The target is a bacterial DUF6908 domain-containing protein.

Target sequence: MLFLTHLTTLEPALLNRTGTAVKIVNEPYMALTVENIGLGPRGLPALSICHYGEQNGDLMRDPEMCFELEIEGDRLKEAHPYYFRNDYAGFEQNAIDEDTKIICARMIREQRAFSETWSRNLIEQGFLRAHQATKSA

Starting nanobody, numbered sequentially along the chain: QVQLQESGGGLVQPGGSLRLSCIASGRTFSLYYMGWFRQVPGKERTFVSGIFWFDEGAYYVNSVKGRFTISRDRAKNTVYLQMNSLKPEDTAVYYCAAKLIGEPGWYWGQGTQVTVSS

This is the structural model for those sequences.
């Protein structure tokens, strides 16, 4: 996911410090939150990336994805999707079973394809530029 | 921006069938979810069926499982709802709905009336 490669270059703490979070406001789009959530299902560092909507005062994930991180040196080599959630549809997809660690290859393929589309949208919508503008203020 | 156009509603007897269609046009690159909601006057819209653009599976509210089938044609940006074994309880205005990645709102069609009555 090219967006995450760029963002983690700008914000290296996302790779290695649990609880590090970045919120990017980029009107008219939903704000984006990226957070280091500690360890994923196979013990690798993990990130959550989420657009939040609002319904009746409740935050709605639209969507959230979680990735396990393959890190080389101080850089993100690859982000491996394992989780997708959409609160408007009541839909949740765990590609790696928490207990057995069995991988659903179909879900991984589908989540990876979506993450590539989402990455392109985030870059084209200007989320990296919006983040940099906030840092310069 | 996306426009949604529904067709296929009408009046049918109990046990009958209808097929709804919805075509999406405009900026469809970011389209990631399409589905159907229905509304009885004075009540809020409720989920009927939906499909994510990246997922092969279809999702249904329990009351329509086994009777309704959602399908899609990605090349035509079209979703279909085949409604079989229709019941009077299925009487409602049916709305096509869509979500685009990163946008805070839903896109809605104008609605099509489905009436199940003898």
């Amino acid at each position: 996911m090219l967006f995450l490669t760029h963002l983690t270059t700008l914000e290296p703490a996302l790779l290695n410090r649990t609880g590090t979070a970045v919120k990017i406001v980029n009107e008219p789009y939903m704000a984006l939150t990226v957070e280091n959530i500690g360890l994923g299902p196979r013990g690798l560092p993990a990130l959550s990336i989420c657009h939040y909507g609002e319904q009746n005062g409740d935050l709605m994930r639209d969507p959230e994805m979680c990735f396990e991180l393959e890190i080389e040196g101080d850089r993100l080599k690859e982000a491996h999707p394992y989780y997708f959630r959409n609160d408007y549809a009541g839909f949740e997809q765990n590609a790696i079973d928490e207990d057995t660690k069995i991988i659903c290859a179909r879900m991984i393929r589908e989540q990876r394809a979506f993450s590539e589309t989402w990455s392109r949208n985030l870059i084209e919508q200007g989320f990296l530029r919006a983040h940099q503008a906030t840092k310069s203020a | 921006q996306v426009q949604l156009q529904e067709s296929g509603g009408g009046l049918v007897q109990p046990g009958g069938s209808l097929r709804l269609s919805c075509i999406a046009s405009g900026r469809t690159f970011s389209l990631y979810y399409m589905g159907w909601f229905r509304q009885v006057p004075g009540k809020e819209r409720t989920f009927v069926s939906g499909i994510f653009w990246f997922d092969e599976g279809a999702y249904y509210v329990n009351s329509v499982k086994g009777r309704f089938t959602i399908s899609r044609d990605r090349a035509k940006n079209t979703v279909y709802l085949q409604m079989n074994s229709l019941k009077p309880e299925d009487t409602a205005v049916y709305y096509c709905a869509a979500k685009l990645i990163g946008e805070p709102g839903w896109y809605w069609g104008q609605g099509t009336q489905v009436t199940v009555s003898s």

Every structure and outcome below was computed, and none has been tested in the laboratory.

## Variant 1: S30L, Y32T, Y33H

These three CDR1 substitutions gave a poorer predicted binder. In the starting design, S30 hydrogen-bonded to target N121, Y33 lay against target A89, and Y32 hydrogen-bonded to target D62 and N86 while resting on F114. Threonine is probably too short to replace that tyrosine, but the variant could not be placed reliably, so the cause is uncertain.

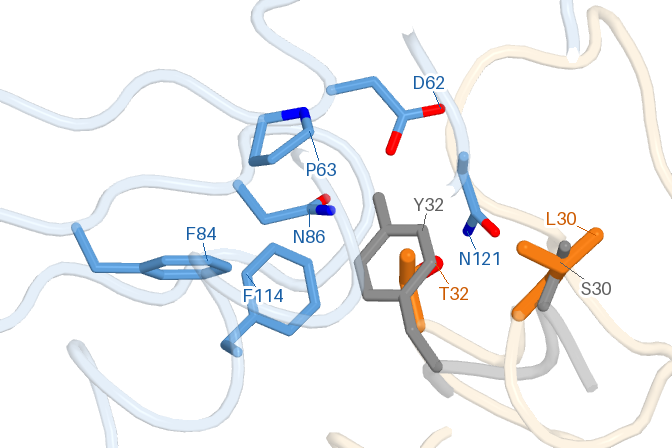
Y32T and S30L near target D62, N86, F114 and N121, with old side chains gray, new ones orange and target residues blue. Only one of the repeated predictions is pictured each time, with dashes for its possible hydrogen bonds; a bond that most other predictions lack is treated as absent in the text.

## Variant 2: F52Y, Y59M, I101S

By the model, this combination was less likely to bind. Binder F52 and Y59 in CDR2 had shared target F91, and I101 in CDR3 had nestled against target F114 and W118. No dependable complex emerged. Placing hydroxyls at two hydrophobic contacts, 52 and 101, may have been costly.

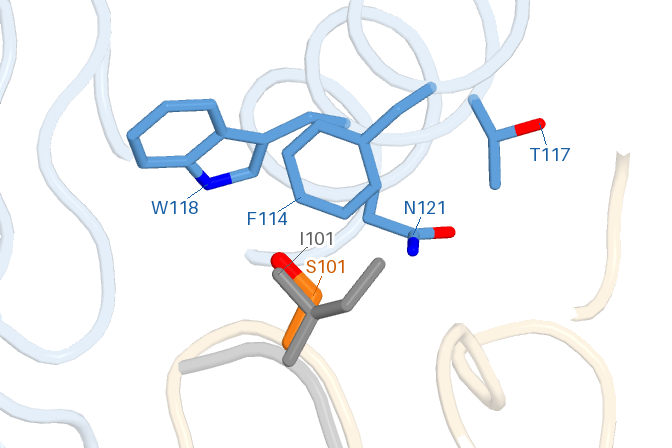
I101S beside target F114, T117 and W118.

## Variant 3: S30G, D55N

This pair produced a better predicted binder and was carried forward as the parent sequence. Binder S30 gave up its hydrogen bond to target N121. D55 in CDR2 had formed a salt bridge with target R106 but also sat near the acidic E110, whereas N55 only grazed target F91, Q93 and E110. Relief of charge repulsion may have outweighed the lost bonds.

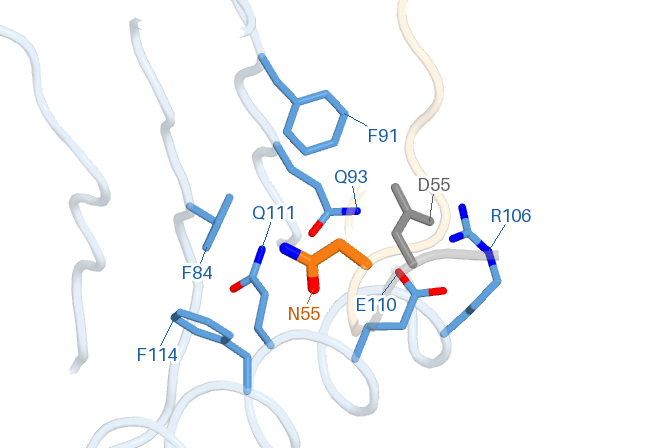
D55N near target F91, Q93, R106 and E110.

## Variant 4: Y32W, G102D

With these substitutions the nanobody became a much poorer predicted binder. Its G102 in CDR3 had made a backbone hydrogen bond to the backbone of target M30, an approach that may leave little room for a side chain. Tryptophan could also have crowded the Y32 site, but the modelled placement was too uncertain to tell.

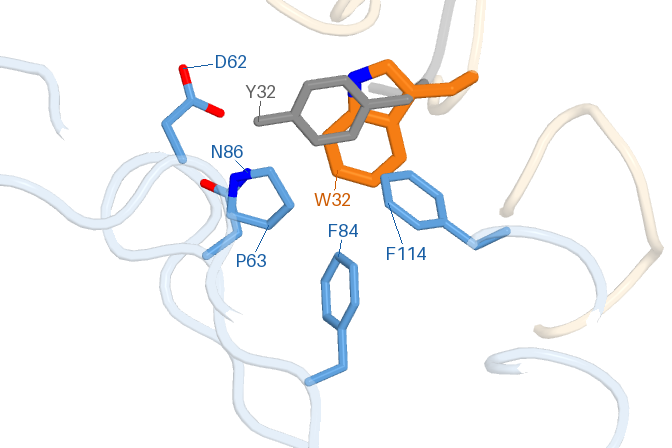
Y32W among target D62, P63, N86 and F114.

## Variant 5: F52L, P104G

The predicted chance of binding hardly moved, and the parent sequence was retained. Binder L52 kept target F84 and F91 but not N86 or A89, and G104 in CDR3 only brushed target M30, which proline had covered. New contacts may have compensated: binder Y32 reached target P63 and F84, and N55 hydrogen-bonded to target Q93.

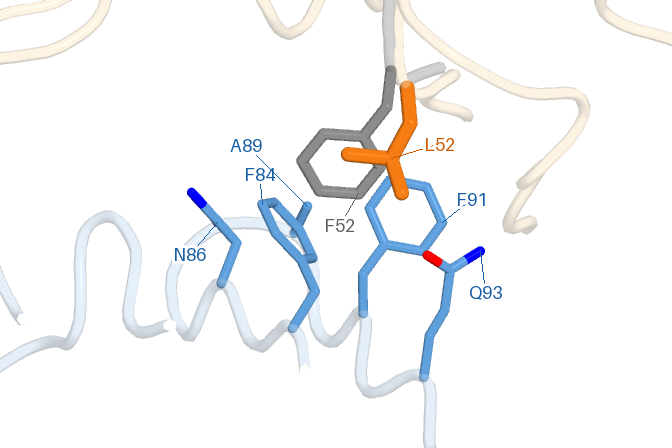
F52L facing target F84, N86, A89 and F91.

## Variant 6: Y32R, F54N, G57I

The model judged this variant far less likely to bind. Binder Y32 and F54 (CDR2) had both leaned on target F114, with F54 also touching T117, while G57 had no consistent partner. No credible complex was found, perhaps because two aromatic rings were removed from the same hydrophobic patch.

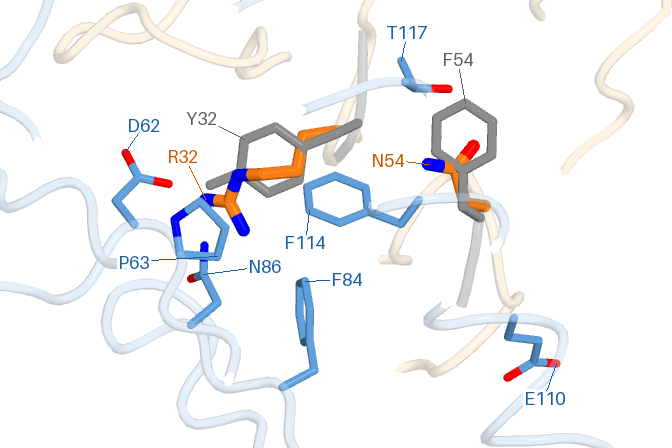
Y32R and F54N, overlaid on the earlier design's pose, near target D62, N86, F114 and T117.

## Variant 7: F29R, F54S

A poorer predicted binder resulted from this pair. In CDR1, F29 had lain along target R120 and N121. Arginine formed a salt bridge with target E124 but brought its positive charge close to R120. Binder S54 scarcely reached target F114, so repulsion, lost packing or both could be responsible.

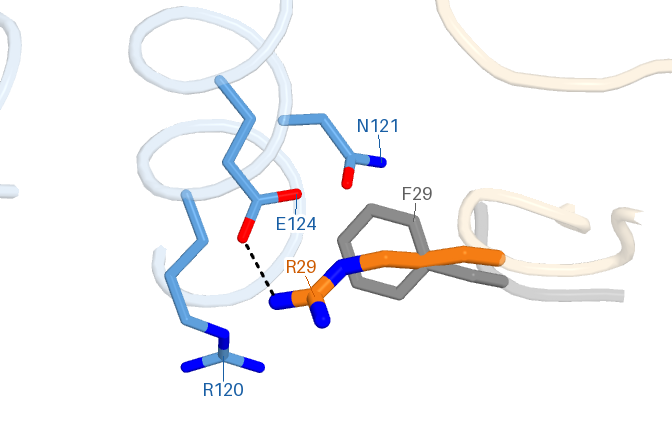
F29R near target R120, N121 and E124.

## Variant 8: Y32F, E56K, P104S

These substitutions left the nanobody about as likely to bind, by the model, and were not adopted. Lacking a hydroxyl, binder F32 lost the hydrogen bonds to target D62 and N86 but packed against P63, F84 and F114, suggesting that the ring matters more. Binder S104 still touched target M30, position 56 lost a marginal contact with target E110, and binder W106 left target Y88.

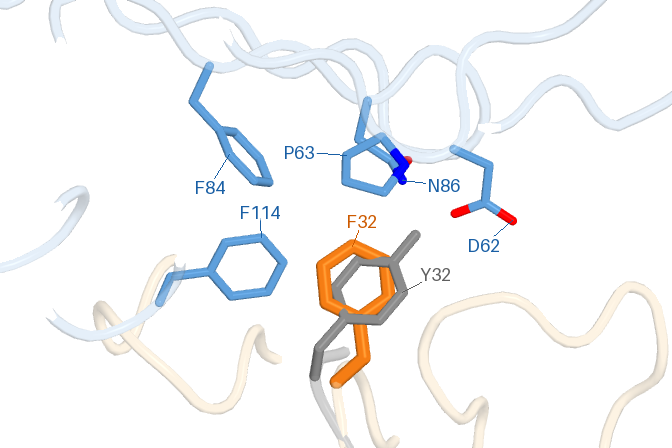
Y32F among target D62, P63, F84, N86 and F114.

## Variant 9: Y32F, F54W

This variant was less likely to bind in the model. Binder F32 now touched only target F114, W54 spread across target F84, E110 and F114, and binder W106 again left target Y88. Since Y32F had just been tolerated, the bulkier ring at 54 is the likelier cause, though the accompanying substitutions differed.

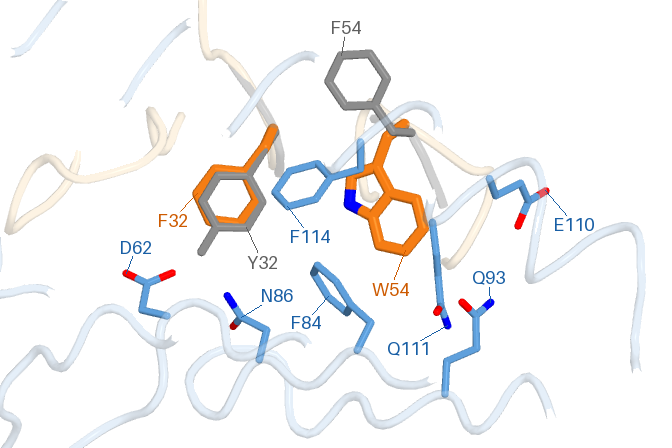
Y32F and F54W around target D62, F84, E110 and F114.

## Variant 10: F52L, K99R, G105W

Together these made a much better predicted binder, which became the parent sequence. In CDR3, G105 had no lasting contact, whereas W105 packed against target P28 and Y29. R99 preserved the salt bridge that lysine had made with target D62, and L52 touched only target F91. Binder Y32 gained packing on target D62 and P63, and Y33 a hydrogen bond to target N86, while some contacts with target Y88, A89 and F91 disappeared. The new tryptophan contact is a plausible source of the gain, but it was never tested alone.

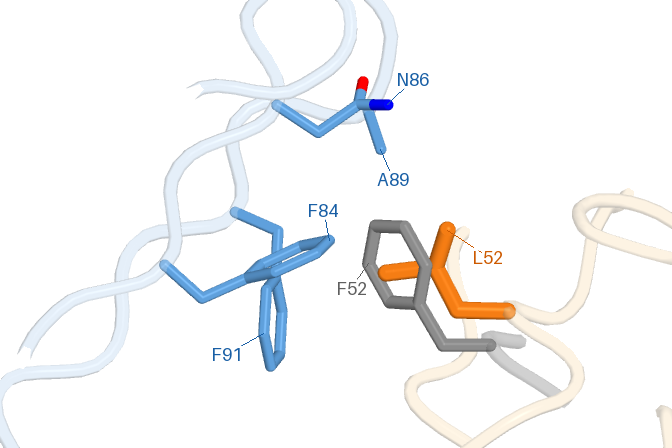
F52L beside target F84, N86, A89 and F91.

## Variant 11: N55Y, R99I

Binding became less likely, according to the model. Binder Y55 extended the contacts of asparagine from target F91 and E110 to F84, Q93, Q111 and F114, while the neighbouring F54 shifted from target F84 and E110 toward A113 and T117. Uncharged I99 lost the salt bridge to target D62, and binder Y33 lost its bond to N86. The extra packing apparently could not offset these changes.

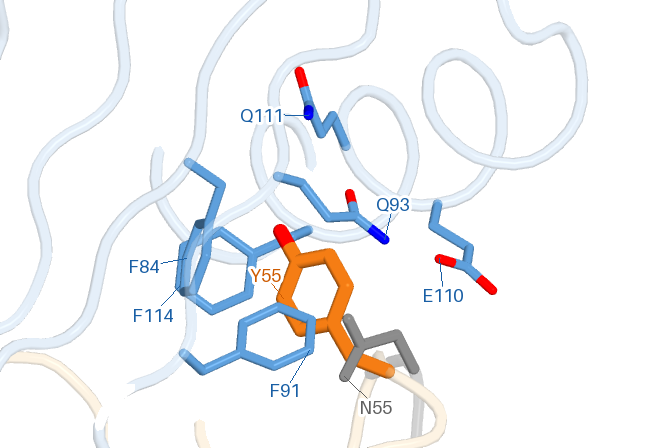
N55Y near target F84, F91, E110 and F114.

## Variant 12: Y33I, G57A

This variant was far more likely to bind, by the model, and replaced the parent sequence. Binder I33 only skimmed target N86, to which tyrosine had hydrogen-bonded. In CDR2, A57 packed against target F91, which glycine had merely grazed, and N55 left that ring. A methyl group suits an aromatic face, but these modest contact changes do not explain so large a gain.

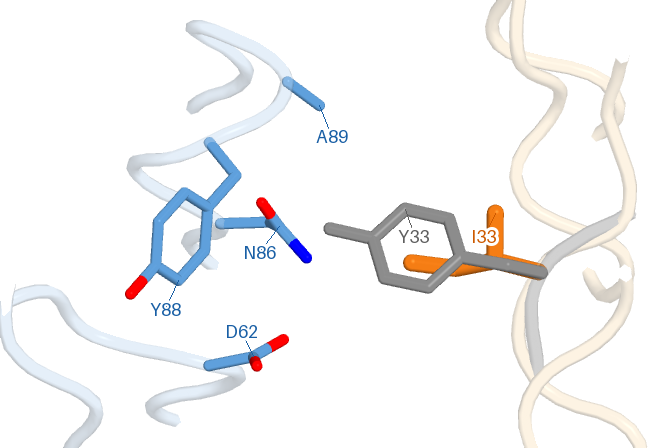
Y33I near target D62, N86, Y88 and A89.

## Variant 13: L52A, G102L

The pair yielded a far poorer predicted binder, with no trustworthy placement on the target. Alanine is probably too small to bridge target F84 and F91 as binder L52 had. Leucine at 102, like aspartate earlier, may have obstructed the backbone pairing with target M30.

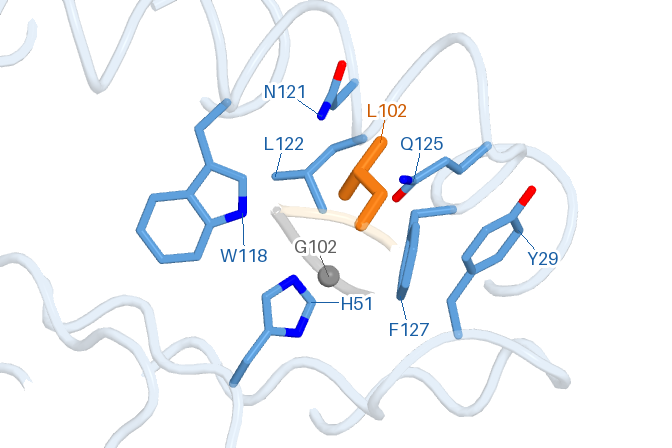
G102L, overlaid on the earlier design's pose, near target Y29, H51, W118 and Q125.

## Variant 14: F54W, R99Q

The model rated this nanobody much less likely to bind. Its W54 touched the same target residues as phenylalanine had (F84, E110, Q111 and F114), and its P104 gained a contact with target Y29. Neutral Q99, however, hardly reached target D62. The missing salt bridge is the clearest difference, though tryptophan at 54 had also featured in an earlier decline.

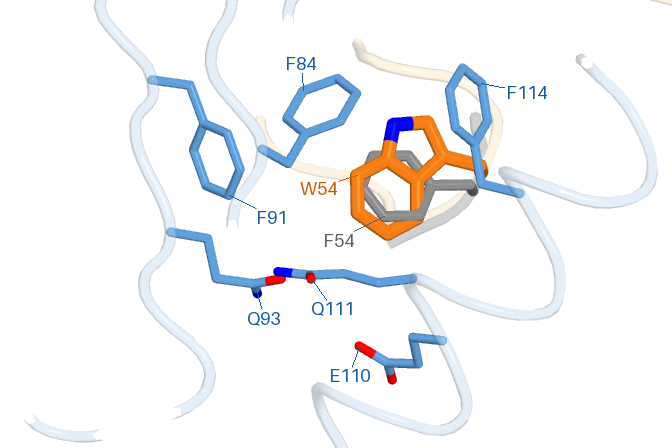
F54W against target F84, E110, Q111 and F114.

## Variant 15: F29D, L52F, E103F

Predicted binding was essentially unchanged, so the parent sequence stayed. Binder D29 surrendered most of the packing against target T117, R120 and N121, while F52 regained target N86 and A89. In CDR3, F103 lay against target Y29 as glutamate had, but W105 lost that contact, and I101 lost a backbone hydrogen bond to target Q125. Gains and losses may have cancelled.

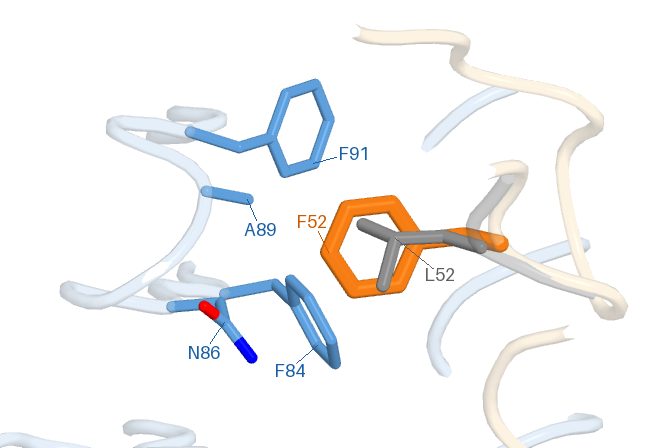
L52F facing target F84, N86, A89 and F91.

## What the target wants from a binder

The best design was variant 12, carrying S30G, Y33I, F52L, D55N, G57A, K99R and G105W. It was a far better predicted binder than the starting nanobody, with a confidently modelled interface.

Final sequence: QVQLQESGGGLVQPGGSLRLSCIASGRTFGLYIMGWFRQVPGKERTFVSGILWFNEAAYYVNSVKGRFTISRDRAKNTVYLQMNSLKPEDTAVYYCAARLIGEPWWYWGQGTQVTVSS

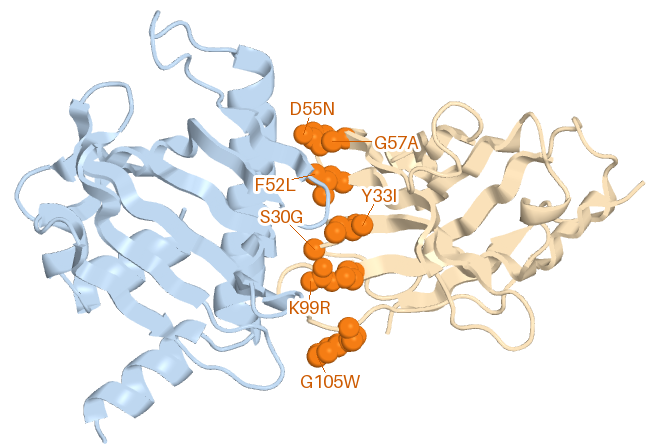
The final complex, with the target pale blue, the binder pale orange and side chains that differ from the start as orange spheres.

Most substitutions were tested in groups, so preferences at single positions are inferences. The predictions favor hydrophobic side chains of fitting size on the target's aromatic surface: tyrosine or phenylalanine at binder position 32, phenylalanine at 54 and isoleucine at 101 around target F114, and leucine or phenylalanine at 52 over target F84 and F91. Alanine at 57 and isoleucine at 33 were favored as a pair.

In CDR3, the predictions favor a positive charge at 99 for target D62, glycine at 102 for backbone pairing with target M30, and tryptophan at 105 against target P28 and Y29. Position 104 appeared tolerant.

The predictions argue against removing the charge at 99, adding a side chain at 102, shrinking 52 to alanine, or straying from the favored ring size at 32 or 54. They also suggest avoiding like charges, such as an acid at 55 near target E110 or a base at 29 near target R120, even when a salt bridge comes with them.